# Designing a minibinder for holo-[acyl-carrier-protein] synthase

The target was holo-[acyl-carrier-protein] synthase from Oscillospiraceae.

Target sequence: MLRCGCDIIEIERIKKSMEDPRFLQRVFTAGERDYFTQKNSAPQTVAGVFAAKEALVKLVGTGFRGLSFTDIEVVHTPQGKPYYRLAPRAAARLGDYEQLDLSISHDTGRAMAVAVCL

Starting minibinder: GSEVLNKLYDLVEENKREKGSNFPPIRWVMLQEIREDAKEEGKTYEEKINEVIEDLDKDIKNPKYSEELKEDMKEFKELAKKALQ

Predicted structure:
């Protein structure tokens, strides 16, 4: 069964949230934070990963109640292609699927992500 | 026990629908902090929310934060107070 979710966020909102170190520490995994450091912590990179977590939650339809943001990890291939890695709690909410895919895009002011599940 | 936390989640989710792409992500951080730290510290959610409100009062006065982030903090404080009502 085809399912999708998407999210769009103002990069400036992410930039403001990054002023509080709890944002990066509580929302993102260590692997994601390492990736951000490699990208000089560019706000658009952080915003894209954040939007991807929101997009998956919308696809699942249950919100963040009972999930941590770190249950949904965005990983990048060496070529830079993003994909999801899910903790068991998040995978259980998603249920059975054959494919789960992710696309992230941004312009100068906004980042968006689309999650698709088949 | 979870009634006040669920009310706060409802308020934040309503806020996200209203603000769309302008939603301040720090609000999810504060919600997750309340849920996780109350459990870890053995506090009720009401107790933890009141502590977060007190901490926000200090953060709003901290000169290291931008006025824009402080405004986001003030708005979350108001949502937290509504949840306690």
């Amino acid at each position: 069964m085809l399912r999708c979710g998407c999210d769009i966020i103002e990069i400036e909102r992410i930039k403001k949230s990054m002023e509080d170190p709890r944002f990066l520490q509580r929302v993102f995994t260590a692997g994601e934070r390492d990736y951000f450091t490699q990208k000089n912590s560019a706000p658009q990179t952080v915003a894209g990963v954040f939007a991807a977590k929101e997009a998956l939650v919308k696809l699942v339809g249950t919100g963040f109640r009972g999930l941590s943001f770190t249950d949904i990890e965005v990983v990048h291939t060496p070529q830079g292609k993003p994909y999801y890695r899910l903790a068991p709690r998040a995978a259980a909410r998603l249920g059975d699927y054959e494919q789960l895919d992710l696309s992230i895009s941004h312009d100068t002011g906004r980042a968006m992500a689309v999650a698709v599940c088949l | 026990g979870s009634e006040v936390l669920n009310k706060l989640y409802d308020l934040v989710e309503e806020n996200k629908r209203e603000k769309g792409s302008n939603f301040p992500p720090i609000r999810w951080v504060m919600l997750q902090e309340i849920r996780e730290d109350a459990k870890e510290e053995g506090k009720t959610y009401e107790e933890k929310i009141n502590e977060v409100i007190e901490d926000l009062d200090k953060d709003i006065k901290n000169p290291k934060y931008s006025e824009e982030l402080k405004e986001d903090m003030k708005e979350f404080k108001e949502l937290a107070k509504k949840a306690l009502q």

Nothing here was measured at the bench: every structure and every effect on binding came from a computational prediction.

## Asn6→Leu and Pro25→Thr

Mutating the binder's Asn6→Leu and Pro25→Thr was predicted to be strongly deleterious. In helix 1, Leu6 traded a backbone hydrogen bond to target Arg65 for packing, and binder Glu13 lost its salt bridge to that arginine. In helix 2, Pro25 had nestled against the target's Arg13, Ile14, Phe23 and Phe50. Threonine kept Ile14 and Phe50, reached Ile9 and hydrogen-bonded to Ser17, but let go of Arg13 and Phe23. A polar group may suit this greasy patch poorly, though either mutation could have been responsible. The starting design remained the current lead.

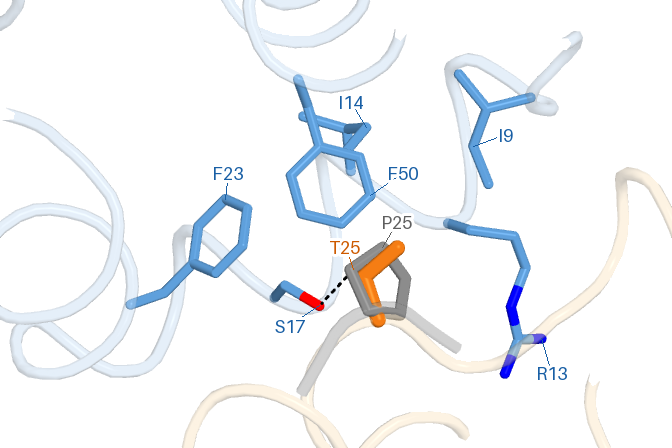
Pro25→Thr near target Ile9, Ile14, Phe23 and Phe50, with the old side chain in gray, the new one in orange and target residues in blue. In every panel, a dashed line is a polar contact in that particular model; the text goes by what most predictions agree on, which may be fewer bonds.

## Ser21→Pro and Gln32→Asp

The combination of Ser21→Pro and Gln32→Asp was predicted to be neutral and was not kept. In the binder's first loop, proline preserved serine's packing on target Ile8 and Ile9 and its backbone bond to Glu10. In helix 2, Gln32 had touched target Ser68 and bonded to the backbone of Arg26 and Phe69. Aspartate instead formed a salt bridge with Arg26, while binder Glu36 lost its own, perhaps making an even trade.

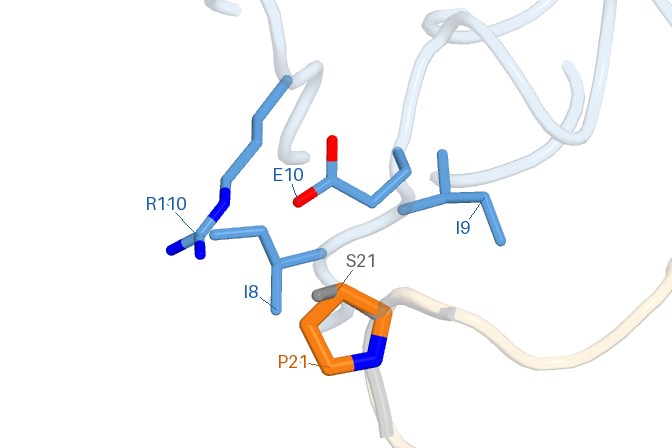
Ser21→Pro beside target Ile8, Ile9, Glu10 and Arg110.

## Met30→Phe

On its own, Met30→Phe was expected to enhance affinity, and this variant became the current lead. The helix 2 methionine had made no lasting contact with the target, and phenylalanine only grazed target Arg22. Nearby, binder Ile26 gained packing against target Ser17. The ring may have helped indirectly by settling the helix, since its own contact hardly explained the gain.

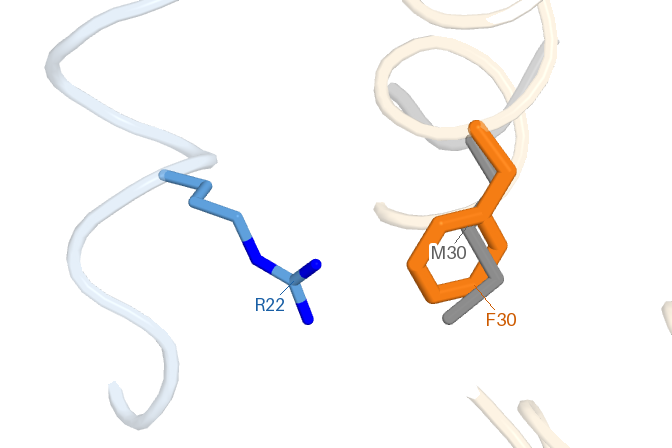
Met30→Phe next to target Arg22.

## Phe30→Ala and Glu68→Asn

Pairing Phe30→Ala with Glu68→Asn gave a predicted loss, so the current lead stood. Alanine did not reach the target, and binder Ile26 no longer packed on target Ser17. In helix 4, Asn68 rested against target Lys16 as glutamate had, but without a complementary charge. Binder Asn22 picked up contacts with target Glu10 and Arg13, evidently too little to offset the lost ring, the lost charge or both.

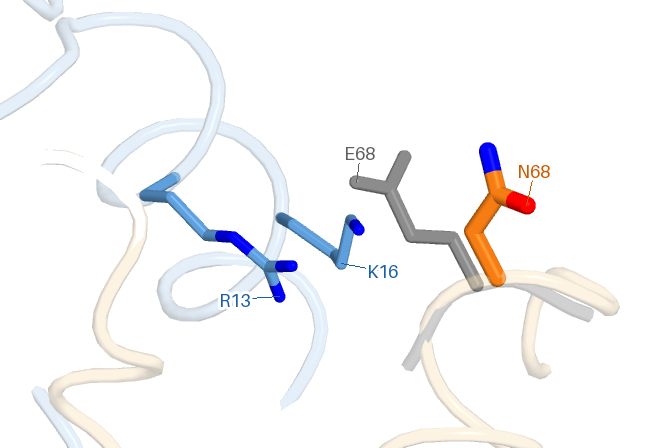
Glu68→Asn with target Arg13 and Lys16.

## Tyr9→Trp and Ser66→His

The variant carrying Tyr9→Trp and Ser66→His was inferior by the score and was set aside. In helix 1, the larger ring extended the packing from target Arg65 to Val57 and Phe64, although binder Trp28 lost touch with Phe64. In the loop before helix 4, Ser66 had hydrogen-bonded to target Glu19 through both backbone and side chain, whereas histidine merely brushed Glu19 and Lys16. Extra aromatic surface may have been poor compensation for those bonds.

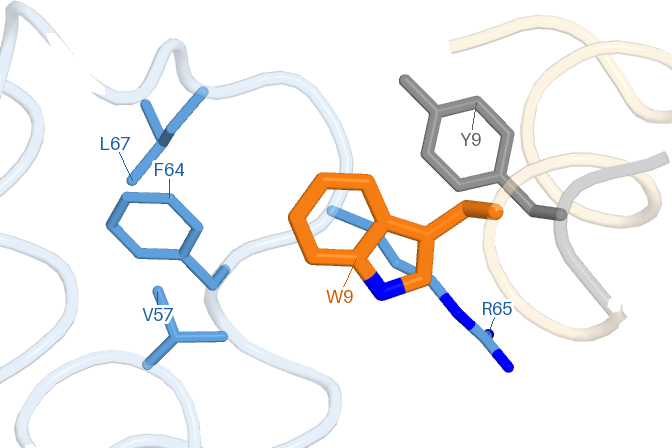
Tyr9→Trp among target Val57, Phe64, Arg65 and Leu67.

## Glu13→Ala and Pro24→Ile

Together, Glu13→Ala and Pro24→Ile were expected to reduce affinity sharply, and neither was retained. Alanine removed a helix 1 salt bridge to target Arg65, and binder Asn6 lost its backbone bond to the same residue. Position 24, just before helix 2, had little target contact as either proline or isoleucine. The weaker hold on Arg65 was one plausible cause; the loss of a proline that may have shaped the loop was another.

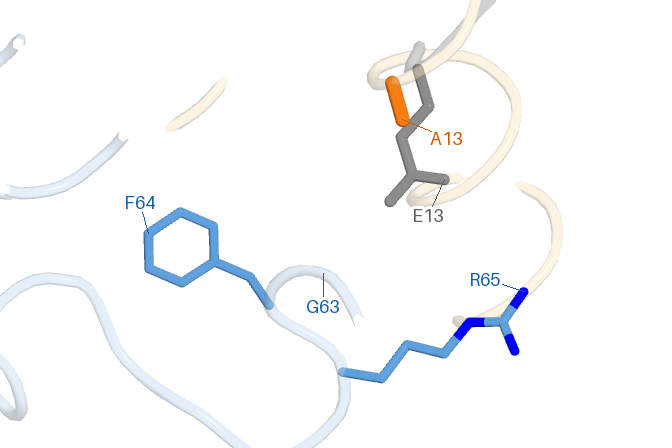
Glu13→Ala near target Gly63, Phe64 and Arg65.

## Tyr9→Phe and Ser21→Pro

Combining Tyr9→Phe with Ser21→Pro was predicted to leave affinity about the same, and the current lead was unchanged. Phenylalanine kept tyrosine's packing on target Arg65 and added Phe64, suggesting that the hydroxyl was dispensable. Pro21 again reproduced serine's contacts with the target strand from Ile8 to Glu10.

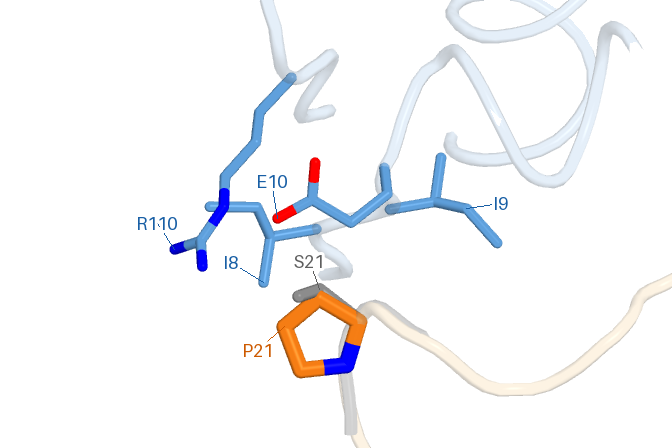
Ser21→Pro against target Ile8, Ile9, Glu10 and Arg110.

## Asn6→Asp

The single mutation Asn6→Asp was neutral by the score and was not adopted. Aspartate retained the backbone hydrogen bond to target Arg65 and added a salt bridge. Helix 1 already offered that arginine acidic partners, so another may have had little to contribute.

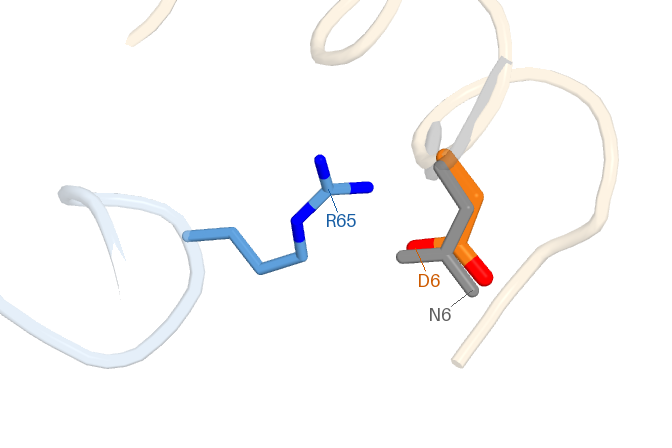
Asn6→Asp beside target Arg65.

## Phe30→Asn

Phe30→Asn was expected to hurt binding, and phenylalanine stayed. Asparagine skimmed target Arg22 just as the ring had, but binder Ile26 lost its packing on target Ser17, and binder Arg35 lost hydrogen bonds to target Phe64 and Ser68. As with methionine and alanine, the Ile26 packing was missing without the ring, supporting the idea that Phe30 helped to seat helix 2.

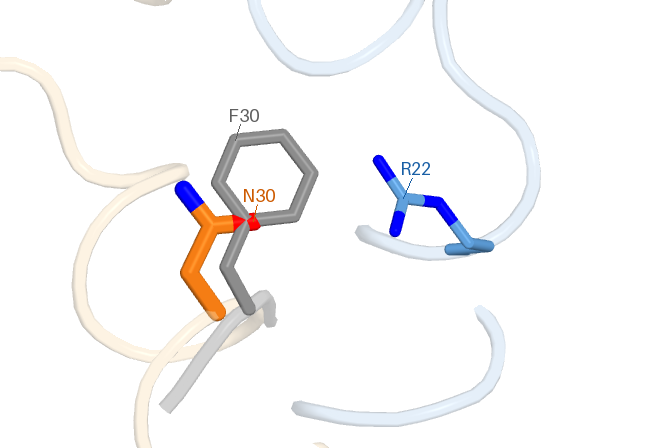
Phe30→Asn near target Arg22.

## Asp37→Asn

No real change was predicted for Asp37→Asn, which was not carried forward. Removing this helix 2 charge broke a salt bridge with target Arg26, and binder Glu36 lost its bridge there too. Binder Glu33, however, switched from target Arg22 to Arg26. The helix's acidic residues seemed able to cover for one another.

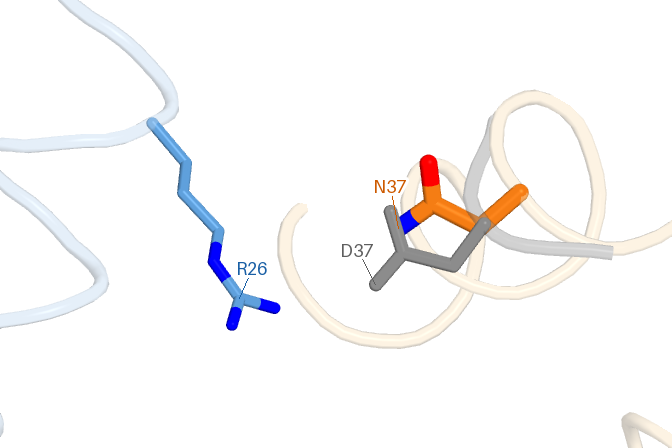
Asp37→Asn with target Arg26.

## Ser21→Pro and Arg35→Lys

The Ser21→Pro and Arg35→Lys variant scored level with the current lead, which stayed in place. Pro21 once more held the target strand as serine had. In helix 2, Arg35 had hydrogen-bonded to target Ser68 and the backbone of Phe64 and Leu67. Lysine kept only the Leu67 bond, while binder Gln32 gained packing on target Phe69. Arginine's full network did not appear essential.

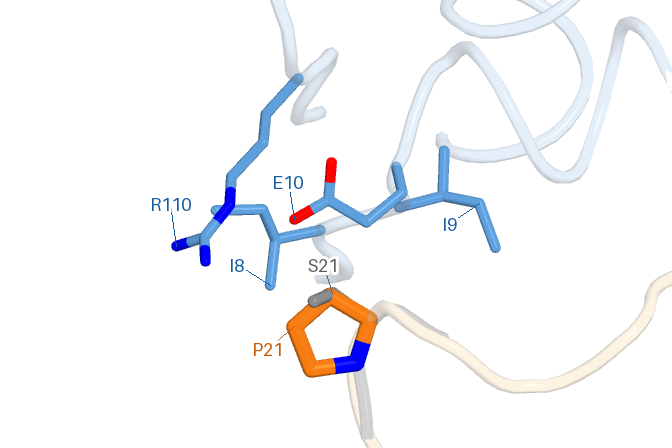
Ser21→Pro alongside target Ile8, Ile9, Glu10 and Arg110.

## Leu69→Gln

A large predicted loss followed from Leu69→Gln alone, and the mutation was dropped. This helix 4 leucine had packed against target Glu19, and glutamine hydrogen-bonded to it instead. Elsewhere, binder Asp59 lost its salt bridge to target Arg22, and binder Asn6 and Ile26 lost contacts with target Arg65 and Ser17, respectively. Such scattered effects suggested that the nonpolar side chain had helped hold the binder's helices in position, a job a new hydrogen bond could not do.

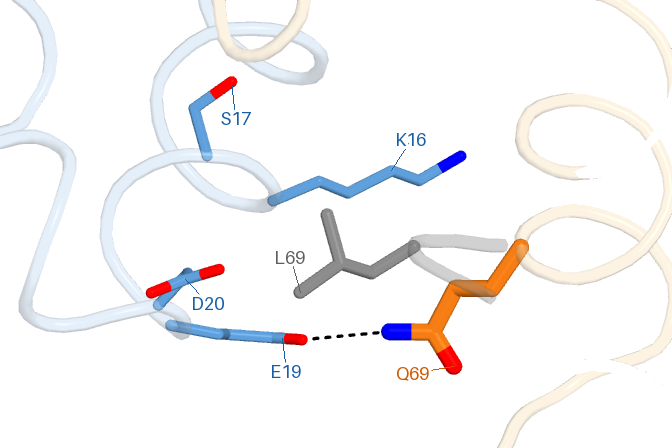
Leu69→Gln near target Lys16, Ser17, Glu19 and Asp20.

## Pro25→Arg and Val29→Phe

Introducing Pro25→Arg and Val29→Phe into helix 2 was predicted to be highly deleterious, leaving the current lead as it was. Arg25 kept much of proline's packing and reached target Asp7 and Glu54 to form salt bridges. Phe29 added target Arg26 to valine's contacts with Arg22 and Phe23, while binder Glu33 lost its hold on both arginines. The richer contacts of the new residues did not explain the result, though crowding or burial of a charge might have.

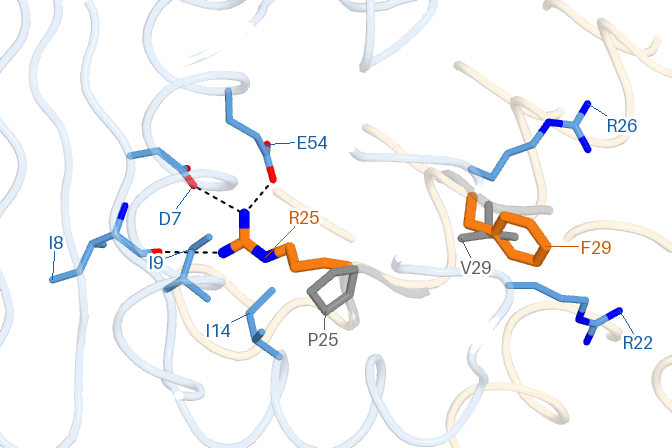
Pro25→Arg and Val29→Phe with target Asp7, Ile8, Ile9, Ile14, Arg22, Arg26 and Glu54.

## Tyr9→Lys and Glu33→Val

Tyr9→Lys with Glu33→Val was far inferior by the score and was discarded. The binder adopted a different pose altogether. Lys9 made no stable contact where tyrosine had packed on target Arg65. Glu33 had paired with target Arg22 and packed on Arg26, but valine only brushed Arg85. Placing a positive charge near one arginine and removing a negative charge from another may each have undermined the original pose.

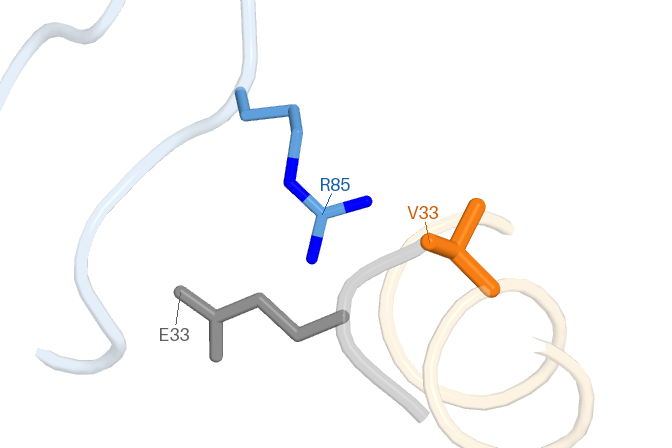
Glu33→Val near target Arg85, with the old binder laid onto the new pose.

## Ser21→Glu and Ile26→Ser

Mutating Ser21→Glu and Ile26→Ser was expected to reduce affinity, so both were left behind. Glu21 kept the strand contacts and gained a salt bridge to target Arg110, but sat close to the like-charged Glu10. In helix 2, Ile26 had packed on target Ser17 and Asp20, with a backbone bond to Ser17; serine made only a glancing contact. Lost packing, charge repulsion or both could have accounted for the decline.

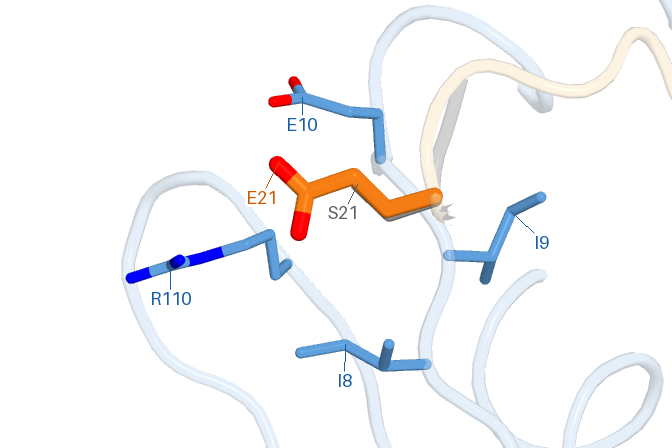
Ser21→Glu among target Ile8, Ile9, Glu10 and Arg110.

## Asp59→Asn and Asp72→Tyr

The pair Asp59→Asn and Asp72→Tyr was predicted to be deleterious and was not kept. In helix 3, Asn59 gave up the salt bridge to target Arg22, although binder Asp55 stepped in. In helix 4, Tyr72 replaced the salt bridge to target Arg13 with a hydrogen bond and packed on target Lys16. Neutral side chains were probably poorer partners for this basic surface, though the two effects could not be separated.

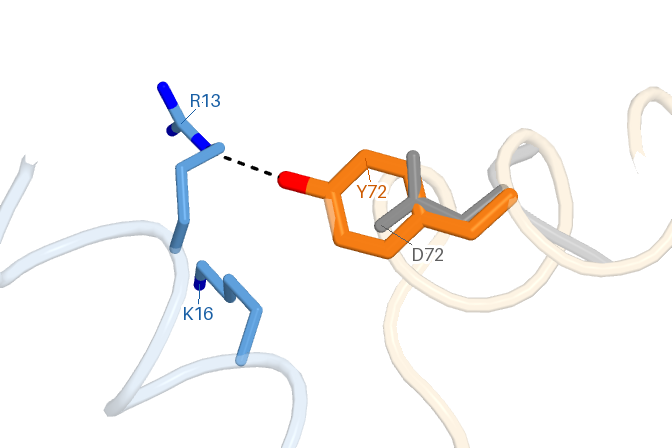
Asp72→Tyr beside target Arg13 and Lys16.

## Gln32→Asp and Arg35→Gln

Gln32→Asp together with Arg35→Gln produced a predicted gain, and this variant became the current lead. Asp32 exchanged glutamine's bonds to the target backbone for a salt bridge with Arg26 and a hydrogen bond to Ser68. Gln35 kept the bond to target Leu67 and engaged Gly66 in place of Phe64 and Ser68. Binder Glu36 moved its salt bridge from target Arg26 to Arg89. A more negative helix 2 plausibly suited these arginines. Asp32 had earlier been part of a neutral pair, but Gln35 was never tried alone, so the credit belonged to the combination.

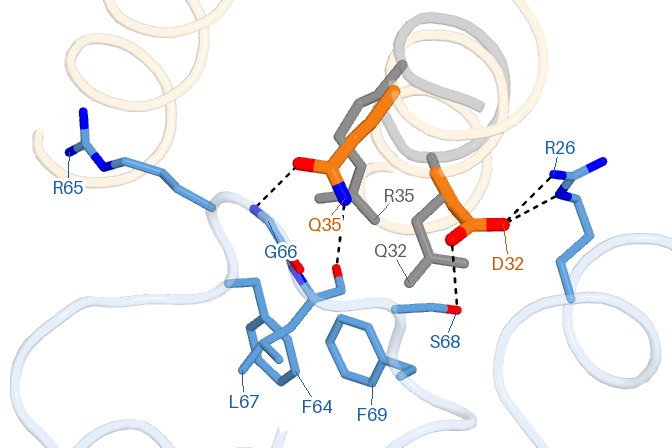
Gln32→Asp and Arg35→Gln with target Arg26 and the stretch from Phe64 to Phe69.

## The final design

The best design carried Met30→Phe, Gln32→Asp and Arg35→Gln. It was far superior to the start by the score, and its interface was predicted with confidence.

Final sequence: GSEVLNKLYDLVEENKREKGSNFPPIRWVFLDEIQEDAKEEGKTYEEKINEVIEDLDKDIKNPKYSEELKEDMKEFKELAKKALQ

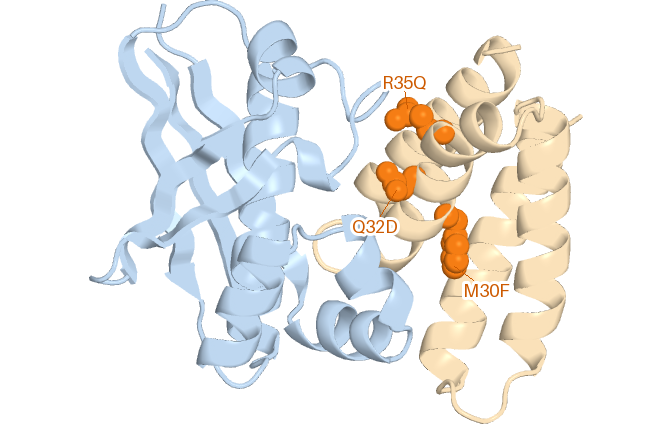
The final complex, with the target in pale blue, the binder in pale orange and side chains that differ from the start as orange spheres.

## What this target wants from a binder

The predictions favored a nonpolar center on binder helix 2, with compact Pro25 and Val29 against target Phe23 and its neighbors, and Ile26 against target Ser17. Binder Trp28, never mutated, packed on target Phe50, Phe64 and Phe69 and hydrogen-bonded to Glu54. Phenylalanine at binder position 30 and leucine at 69 were preferred to polar replacements despite modest target contact.

Around that center, the predictions favored acids facing the target's arginines: binder Asp10 and Glu13 toward Arg65, Asp32 toward Arg26, Glu33 and Asp59 toward Arg22, and Asp72 toward Arg13. Neutral Gln35, paired with Asp32, suited the target loop at Gly66 and Leu67. Binder position 9 accepted tyrosine or phenylalanine, position 21 kept its backbone bond as serine or proline, and Ser66 supplied hydrogen bonds to target Glu19.

The changes to avoid, by these predictions and often judged only in pairs, were polar or oversized residues in the center, a positive charge beside target Arg65, and loss of acids other than the dispensable binder Asp37. Extra salt bridges or hydrogen bonds alone were no guarantee of a predicted gain.